# Interface mutations in a designed minibinder

The target was the IMS import disulfide relay-system CHCH-CHCH-like Cx9C domain-containing protein from Chaetoceros.

Target sequence: MPAVLNSNELYSLGSGVNVCCNDAIKAYNEGKRDKLHPKDNKTNIDKLESCVAAVSSGAESHCTEQYGALKSCLTDNKNSWVNCMDIRRNLDLCLVKNKLGELSS

Starting binder sequence: NIGMEDLDPTEEGARDFLREILEELDELEEEEEPLLVDVFLYFIYFMEALNVLGINAEELEGMIFSEENKRIIISLMKEVIRRALQ

The predicted pose of the binder on its target:
Amino acid sequence: MPAVLNSNELYSLGSGVNVCCNDAIKAYNEGKRDKLHPKDNKTNIDKLESCVAAVSSGAESHCTEQYGALKSCLTDNKNSWVNCMDIRRNLDLCLVKNKLGELSS
Amino acid sequence: NIGMEDLDPTEEGARDFLREILEELDELEEEEEPLLVDVFLYFIYFMEALNVLGINAEELEGMIFSEENKRIIISLMKEVIRRALQ
């Protein structure tokens, strides 16, 4: 895994990864459903790992305020999103916008 | 095998989803070399289900998602799921 994330970071980025990396996740899961050996599914593993790293990088460099706000909110709430949903939505929107900008380039 | 489309966002649906994740974690734990990417995905799925139930995953606080820690993380996720299903 090229990105090493702690639980707070993964809590913060999980929904964004699920949205931004949906195609990579589906491709990986499709290979699993077809019972491919991991070495035969390696391209999909690499794509998913690269997508997660890109989302993490985008959060740190382009969505810094939203990411920091969500991490702080989750820490204050023992990693429960119930009181942090608006902040999570703002981060997710920023991550999606950043991802779309990358595709346009 | 498991995806976010399998999560029904109701209390009962979230509990059913967690039961499916627990089965997958049991199988993953028995593998000679579990993949970190599976731990990663199951964590994402499990956290969304916990959010539906309003349950936190305190047991995993501060954990680094690494090859070294992957089996400990599997065990902790199973512990949280069992607590959530009580």
């Amino acid at each position: 895994m090229p990105a090493v994330l702690n639980s707070n970071e993964l809590y913060s980025l999980g929904s964004g990864v699920n949205v931004c990396c949906n195609d990579a996740i589906k491709a990986y899961n499709e290979g699993k459903r077809d019972k491919l050996h991991p070495k035969d599914n390696k391209t999909n593993i690499d794509k998913l790992e690269s997508c997660v790293a890109a989302v993490s990088s985008g959060a740190e460099s382009h969505c810094t305020e939203q990411y920091g706000a969500l991490k702080s909110c989750l820490t204050d709430n023992k990693n429960s999103w119930v009181n942090c949903m608006d902040i999570r939505r703002n981060l997710d929107l920023c991550l999606v916008k950043n991802k779309l900008g990358e595709l346009s380039s | 095998n498991i995806g976010m489309e399998d999560l029904d966002p109701t209390e009962e649906g979230a509990r059913d989803f967690l039961r499916e994740i627990l089965e997958e974690l049991d199988e993953l734990e028995e593998e000679e070399e579990p993949l970190l990417v599976d731990v990663f995905l199951y964590f994402i799925y499990f956290m969304e289900a916990l959010n539906v139930l309003g349950i936190n995953a305190e047991e995993l606080e501060g954990m680094i998602f690494s090859e070294e820690n992957k089996r400990i993380i599997i065990s902790l996720m199973k512990e949280v799921i069992r607590r959530a299903l009580q």

Every structure and binding effect described here was computed, not measured.

## The binder's long loop and helical scaffold

The first variant carried p.Glu61Arg and was predicted to bind about as well as the starting design, which remained the reference. In the loop after binder helix 2, Glu61 only grazed target Ser7. Arginine also reached target Tyr11 and Asn79, but too lightly, it seemed, for the charge reversal to matter.

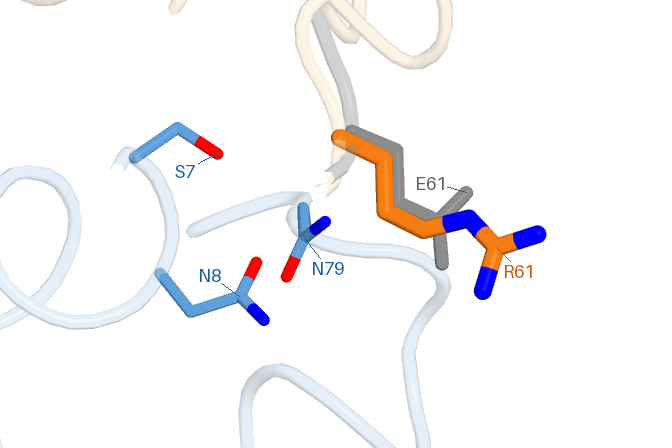
Binder p.Glu61Arg, with the old side chain in gray, the new one in orange, and target Ser7, Asn8 and Asn79 in blue. Each close-up shows one of several predicted models, with close polar atoms joined by dashes; the description keeps to bonds found in a majority of the models.

The p.Glu20Lys change was neutral for predicted binding and was not kept. Neither residue made a persistent target contact from this position in binder helix 1, which probably explained the tolerance.

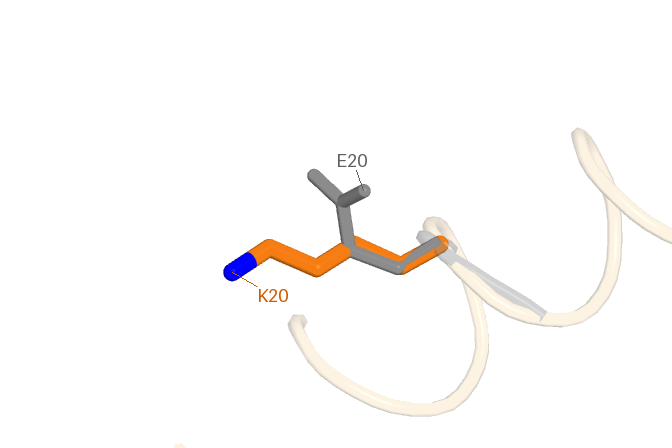
Binder p.Glu20Lys, with no target residue near enough to be drawn.

According to the model, p.Met63Ile likely had no effect on binding, and the reference stood. This loop residue formed a hydrogen bond to target Ser7 through the main chains of both partners, an interaction that isoleucine preserved.

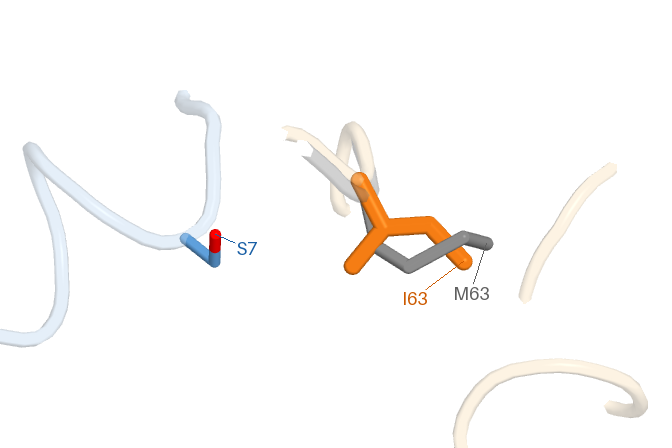
Binder p.Met63Ile beside target Ser7.

Next to the reference, the variant with p.Tyr45Phe and p.Glu58Asp was predicted to bind about equally well. Removing the hydroxyl at helix 2 position 45 shifted light contacts from target Ile25 and Asn29 to Asn18 and Ile25. The shorter acid at loop position 58 lost a marginal contact with target Lys78. Both sites appeared peripheral, and neither mutation was retained.

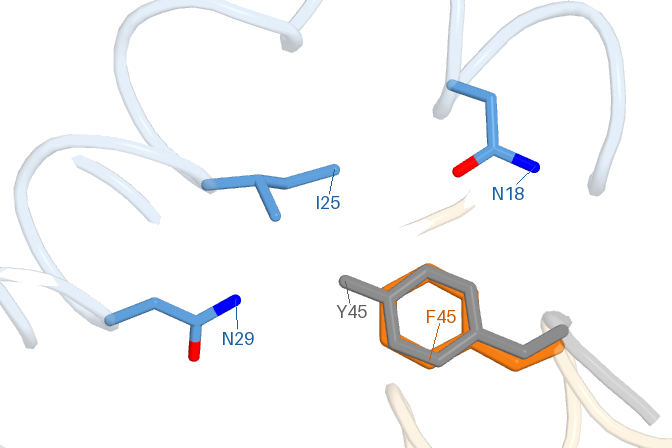
Binder p.Tyr45Phe with target Asn18, Ile25 and Asn29.

## Binder helix 2 and the start of helix 3

Together, p.Asp38Glu and p.Ser66Thr were expected to improve binding, and this variant became the reference. Early in helix 2, Glu38 kept the interactions of aspartate: a hydrogen bond and packing with target Tyr28, and a salt bridge with target Lys32. Loop position 66 had no lasting contact before or after.

Nearby, binder Leu35, Leu36 and Val37 gained contacts with target Ile45, Pro2 and Glu49, respectively, while binder Val37, Phe40 and Met47 lost those with target Tyr28, Met1 and Trp81. The extra methylene of glutamate may have let the helix settle differently while preserving its polar links, although this variant did not separate the two mutations.

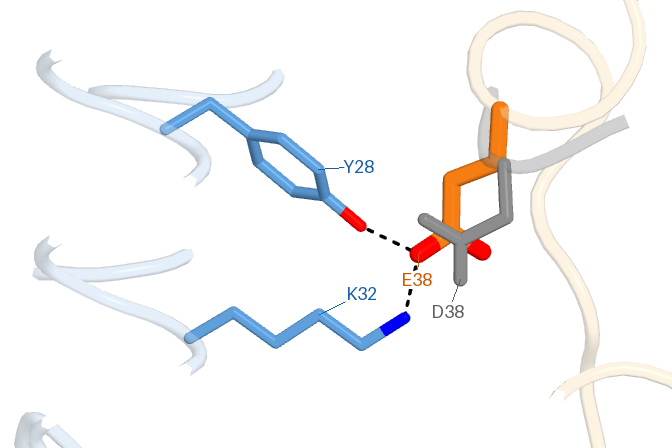
Binder p.Asp38Glu with target Tyr28 and Lys32.

For p.Asn69Gln, the prediction was essentially unchanged binding. Neither amide engaged the target steadily from helix 3, and the mutation was not carried forward.

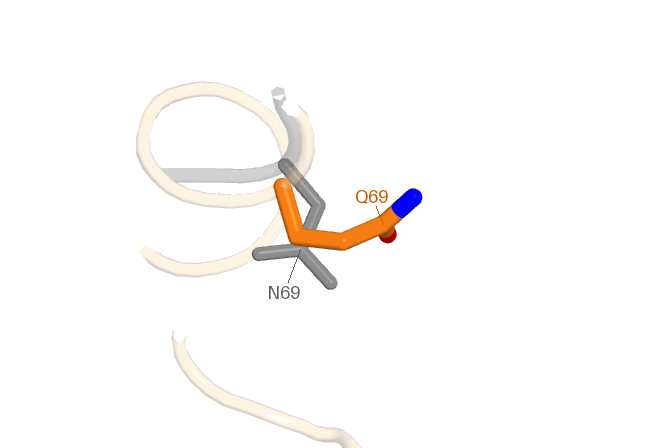
Binder p.Asn69Gln, with no target residue within drawing range.

The combination of p.Ile44Val and p.Glu67Ile hurt predicted binding severely and was discarded. In mid-helix 2, Ile44 had rested against target Leu10, Gly14 and Val17, whereas valine reached only Gly14. Glycine leaves a hollow on a helix surface, and the smaller side chain plausibly covered this one and its hydrophobic rim less well.

In helix 3, position 67 exchanged a faint contact with target Pro2 for one with Ala3. Other losses included the packing of binder Leu36 against target Pro2 and the hydrogen bond from binder Asn51 to target Tyr11. Either mutation could have contributed.

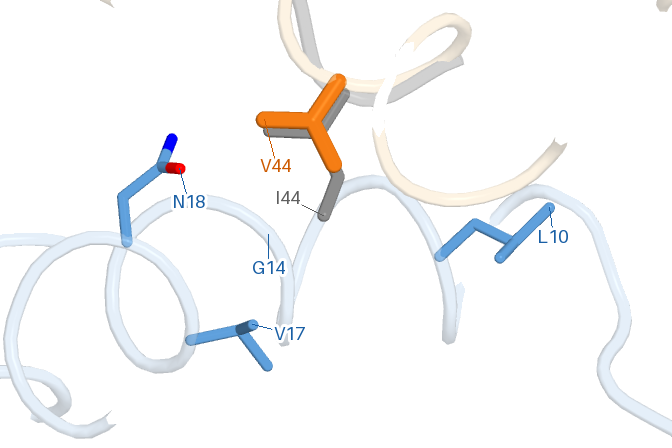
Binder p.Ile44Val with target Leu10, Gly14, Val17 and Asn18.

The model indicated that p.Glu67Asn likely left binding unaffected, and it was not adopted. Asparagine gave up the faint contact with target Pro2, and binder Leu36 and Asn51 again lost their links to target Pro2 and Tyr11. Tolerance of these losses pointed toward binder Val44 as the main liability in the preceding variant, without excluding a cost specific to Ile67.

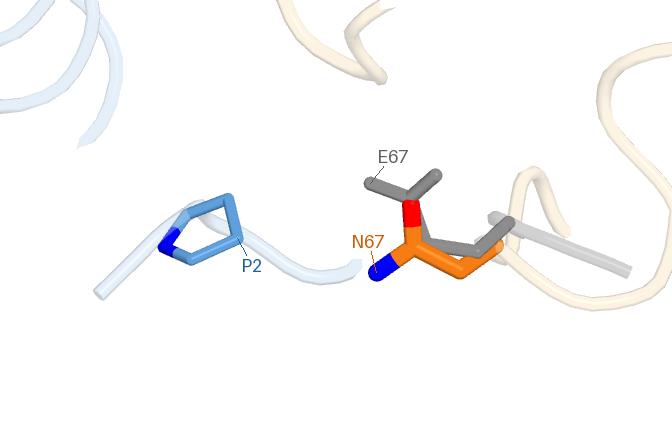
Binder p.Glu67Asn near target Pro2.

Compared with the reference, the variant bearing p.Ile2Val and p.Glu48Asn bound similarly in the model and was set aside. Near the binder's N terminus, position 2 brushed target Asn29 in both forms. In helix 2, position 48 traded a salt bridge with target Arg88 for a hydrogen bond to target Trp81, suggesting that the ion pair was dispensable or that another polar contact could replace it.

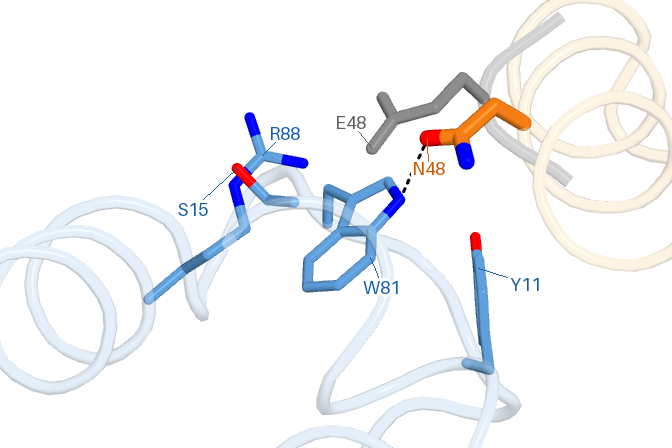
Binder p.Glu48Asn with target Tyr11, Ser15, Trp81 and Arg88.

## The target's N-terminal segment and first helix

Pairing p.Met4His with p.Ile64Phe was expected to weaken binding, so neither was kept. In the binder's N-terminal loop, histidine lay against target Asn18 as methionine had. In the long loop, Phe64 pressed against target Asn6, where isoleucine had skimmed Val4, Leu5 and Asn6. Binder Glu48 also left target Arg88 and hydrogen-bonded to target Asn18. The cost might have come from that rearrangement, the more polar residue 4 or the bulkier residue 64.

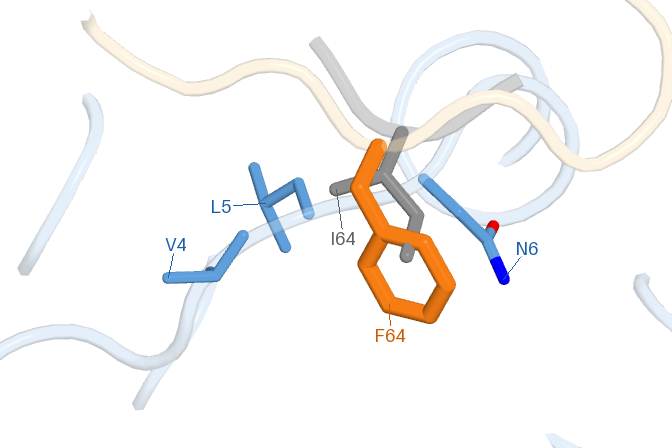
Binder p.Ile64Phe alongside target Val4, Leu5 and Asn6.

When p.Phe43Tyr and p.Leu60Phe were examined together, predicted binding hardly moved, and the reference was unchanged. On helix 2, Tyr43 still lay against target Ser7 and Leu10 but no longer against Tyr11. Loop residue 60 kept its main-chain hydrogen bond to target Ser7, while binder Gly62 lost its own. A similarly sized ring at position 43 apparently preserved enough packing.

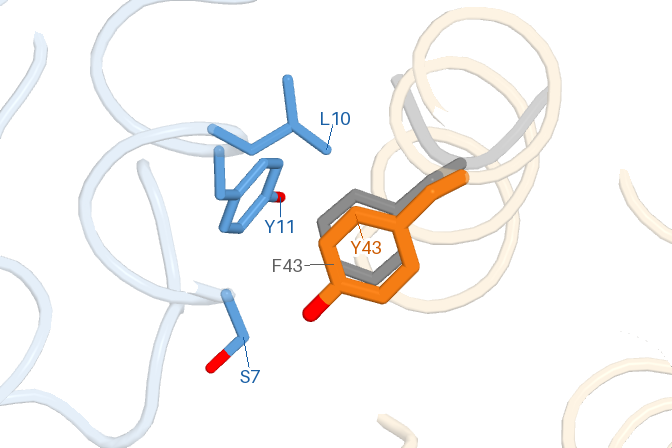
Binder p.Phe43Tyr with target Ser7, Leu10 and Tyr11.

## The surface around target Tyr28 and Lys32

The double change p.Glu38Asp and p.Glu58Leu hurt modelled binding and was dropped. Loop residue Leu58 gained packing against target Lys78, where glutamate had made no stable contact, and Asp38 retained the bonds to target Tyr28 and Lys32. However, binder Leu35 lost target Ile45, and binder Val37 moved from target Glu49 back to Tyr28. This partly undid the arrangement that had accompanied Glu38, suggesting that the length of the acid mattered.

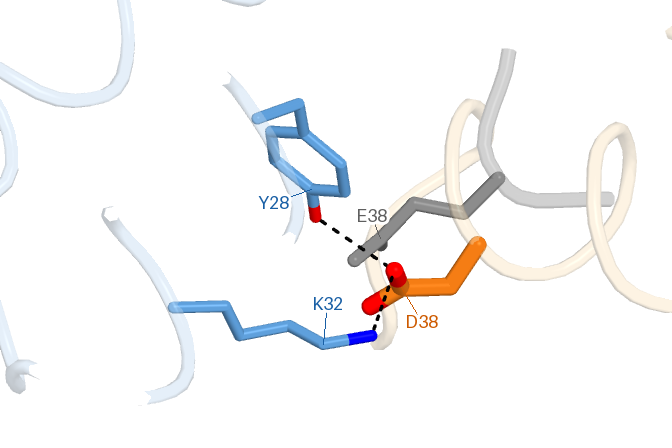
Binder p.Glu38Asp with target Tyr28 and Lys32.

Judging from the model, p.Asn1Asp with p.Glu38Asp likely diminished binding, and the reference stood. Binder Asp1 stayed against target Asn29 and added a salt bridge to target Arg33, while binder Asp38 still engaged target Tyr28 and Lys32. Yet binder Leu35 and Val37 again lost target Ile45 and Glu49. The same decline with a different partner mutation strengthened the inference that glutamate suited position 38 better.

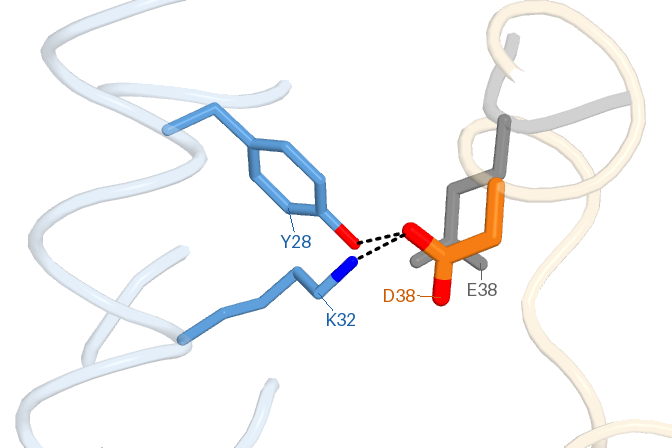
Target Tyr28 and Lys32 around binder p.Glu38Asp.

Relative to the reference, the variant with p.Glu38Phe and p.Glu67Phe was predicted to bind far worse and was rejected. Phenylalanine at position 38 could supply neither the hydrogen bond to target Tyr28 nor the charge for target Lys32, and it found no lasting packing in their place. Binder Phe67 also lacked a stable contact. Since position 67 had tolerated asparagine, disengagement of residue 38 was the likelier cause.

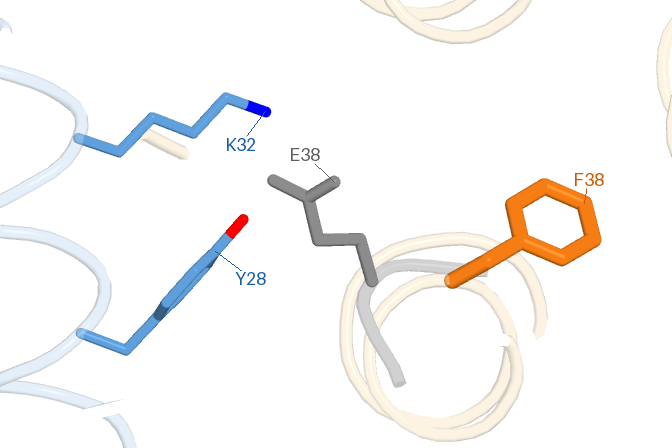
Binder p.Glu38Phe with target Tyr28 and Lys32.

The p.Glu31Asp mutation was expected to leave binding as it was and was not retained. Shortening this loop residue removed a glancing contact with target Lys32, and the salt bridge from binder Glu38 to that lysine also disappeared. The value of Glu38 may therefore have rested more on target Tyr28 and the neighboring packing than on the ion pair.

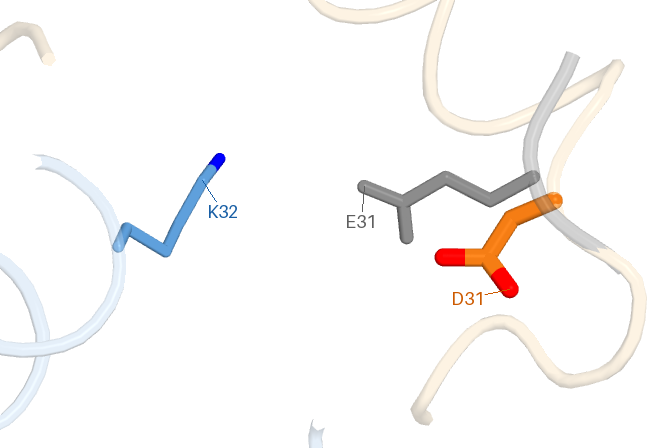
Binder p.Glu31Asp near target Lys32.

## The target face from Leu10 to Asn18

For p.Phe43Trp combined with p.Ile64Ser, the prediction was sharply reduced binding, and both were discarded. Binder Trp43 kept target Leu10 and Tyr11 but lost Ser7, while binder Ser64 only skimmed target Val4 and Leu5, no longer reaching Asn6. Binder Ile44 also lost target Leu10, and binder Asn51 lost its hydrogen bond to the main chain of target Asn79. The larger indole may have displaced helix 2, although serine could also have loosened the loop.

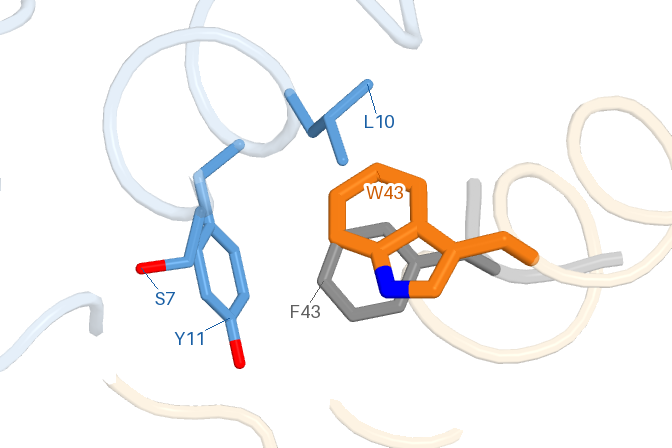
Binder p.Phe43Trp with target Ser7, Leu10 and Tyr11.

Introducing p.Phe40Arg and p.Glu48Ala greatly hurt computed binding, and neither was kept. On helix 2, Phe40 had nestled among target Leu5, Leu10 and Val52. Arginine retained only Leu10 and hydrogen-bonded to the main chain of target Ala3. Binder Ala48 lost the salt bridge to target Arg88 and merely grazed target Trp81. Because that bridge had been lost before without evident cost, a charge in the hydrophobic site seemed the larger problem, though alanine also lacked the substitute hydrogen bond made by Asn48.

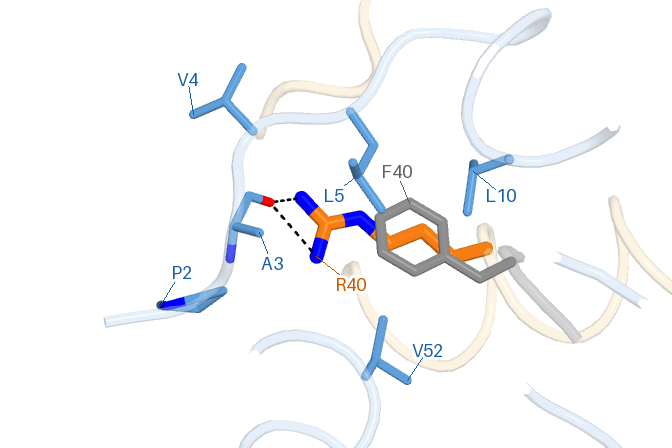
Binder p.Phe40Arg with target Pro2, Ala3, Val4, Leu5, Leu10 and Val52.

By the model's account, p.Met4His with p.Leu60Tyr likely diminished binding, so the reference remained. Binder His4 preserved the packing against target Asn18, and binder Tyr60 the main-chain bond to target Ser7. Binder Gly62 lost its bond to that serine, a loss tolerated earlier. As in the other His4 variant, binder Glu48 switched from target Arg88 to Asn18. The recurrence implicated histidine, although it was never tested alone.

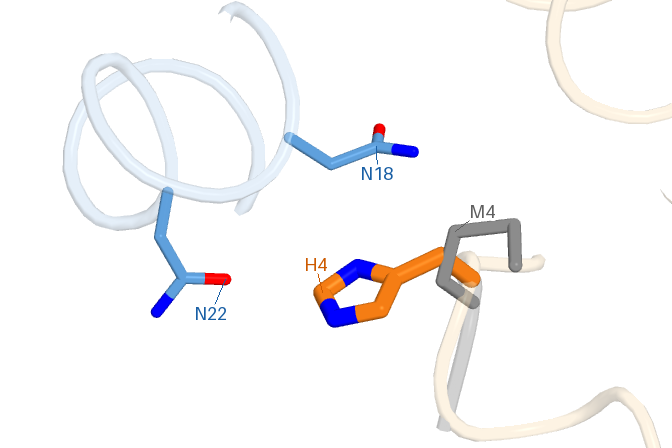
Binder p.Met4His with target Asn18 and Asn22.

Next to the reference, the p.Phe40Met variant was predicted to bind better, and it became the new reference. Methionine kept the contact with target Leu10 but not those with Leu5 and Val52, so the contacts did not explain the gain. A flexible, nonpolar side chain may simply have fitted this site more easily than a rigid ring.

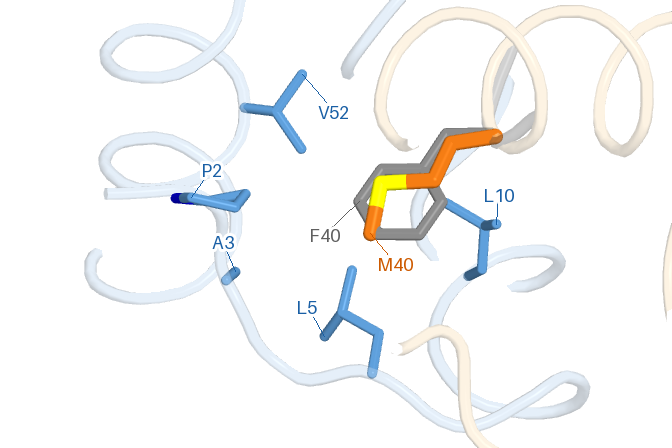
Binder p.Phe40Met with target Pro2, Ala3, Leu5, Leu10 and Val52.

## The whole interface

The best design carried p.Asp38Glu, p.Phe40Met and p.Ser66Thr. It was predicted to bind far better than the starting design, and its interface was modelled with confidence.

Final binder sequence: NIGMEDLDPTEEGARDFLREILEELDELEEEEEPLLVEVMLYFIYFMEALNVLGINAEELEGMIFTEENKRIIISLMKEVIRRALQ

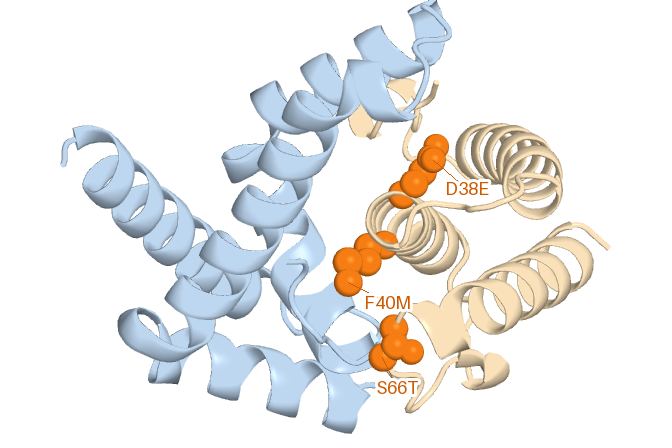
The final complex, with the target in pale blue, the binder in pale orange and side chains that differ from the start as orange spheres.

The predictions favored a hydrophobic face on binder helix 2 laid against target Leu10, Tyr11, Gly14 and Val17. This meant methionine at position 40, a ring the size of phenylalanine or tyrosine at 43, and isoleucine at 44. Polar residues flanked that face: glutamate was favored at 38, facing target Tyr28 and Lys32, and either glutamate or asparagine served at 48.

Binder Leu35, Val37, Leu41 and Met47 added packing, and Asn51 hydrogen-bonded to target Tyr11, Asn79 and Trp81, although none of these positions was varied. Binder loop residues 60, 62, 63 and 65 used their main chain to hold target Ser7 or Leu5, and binder Met4 covered target Asn18.

The predictions disfavored binders with aspartate or phenylalanine at 38, arginine at 40, tryptophan at 43, valine at 44 or histidine at 4, each inferred from paired mutations. Changes confined to residues with little or no target contact brought no predicted benefit.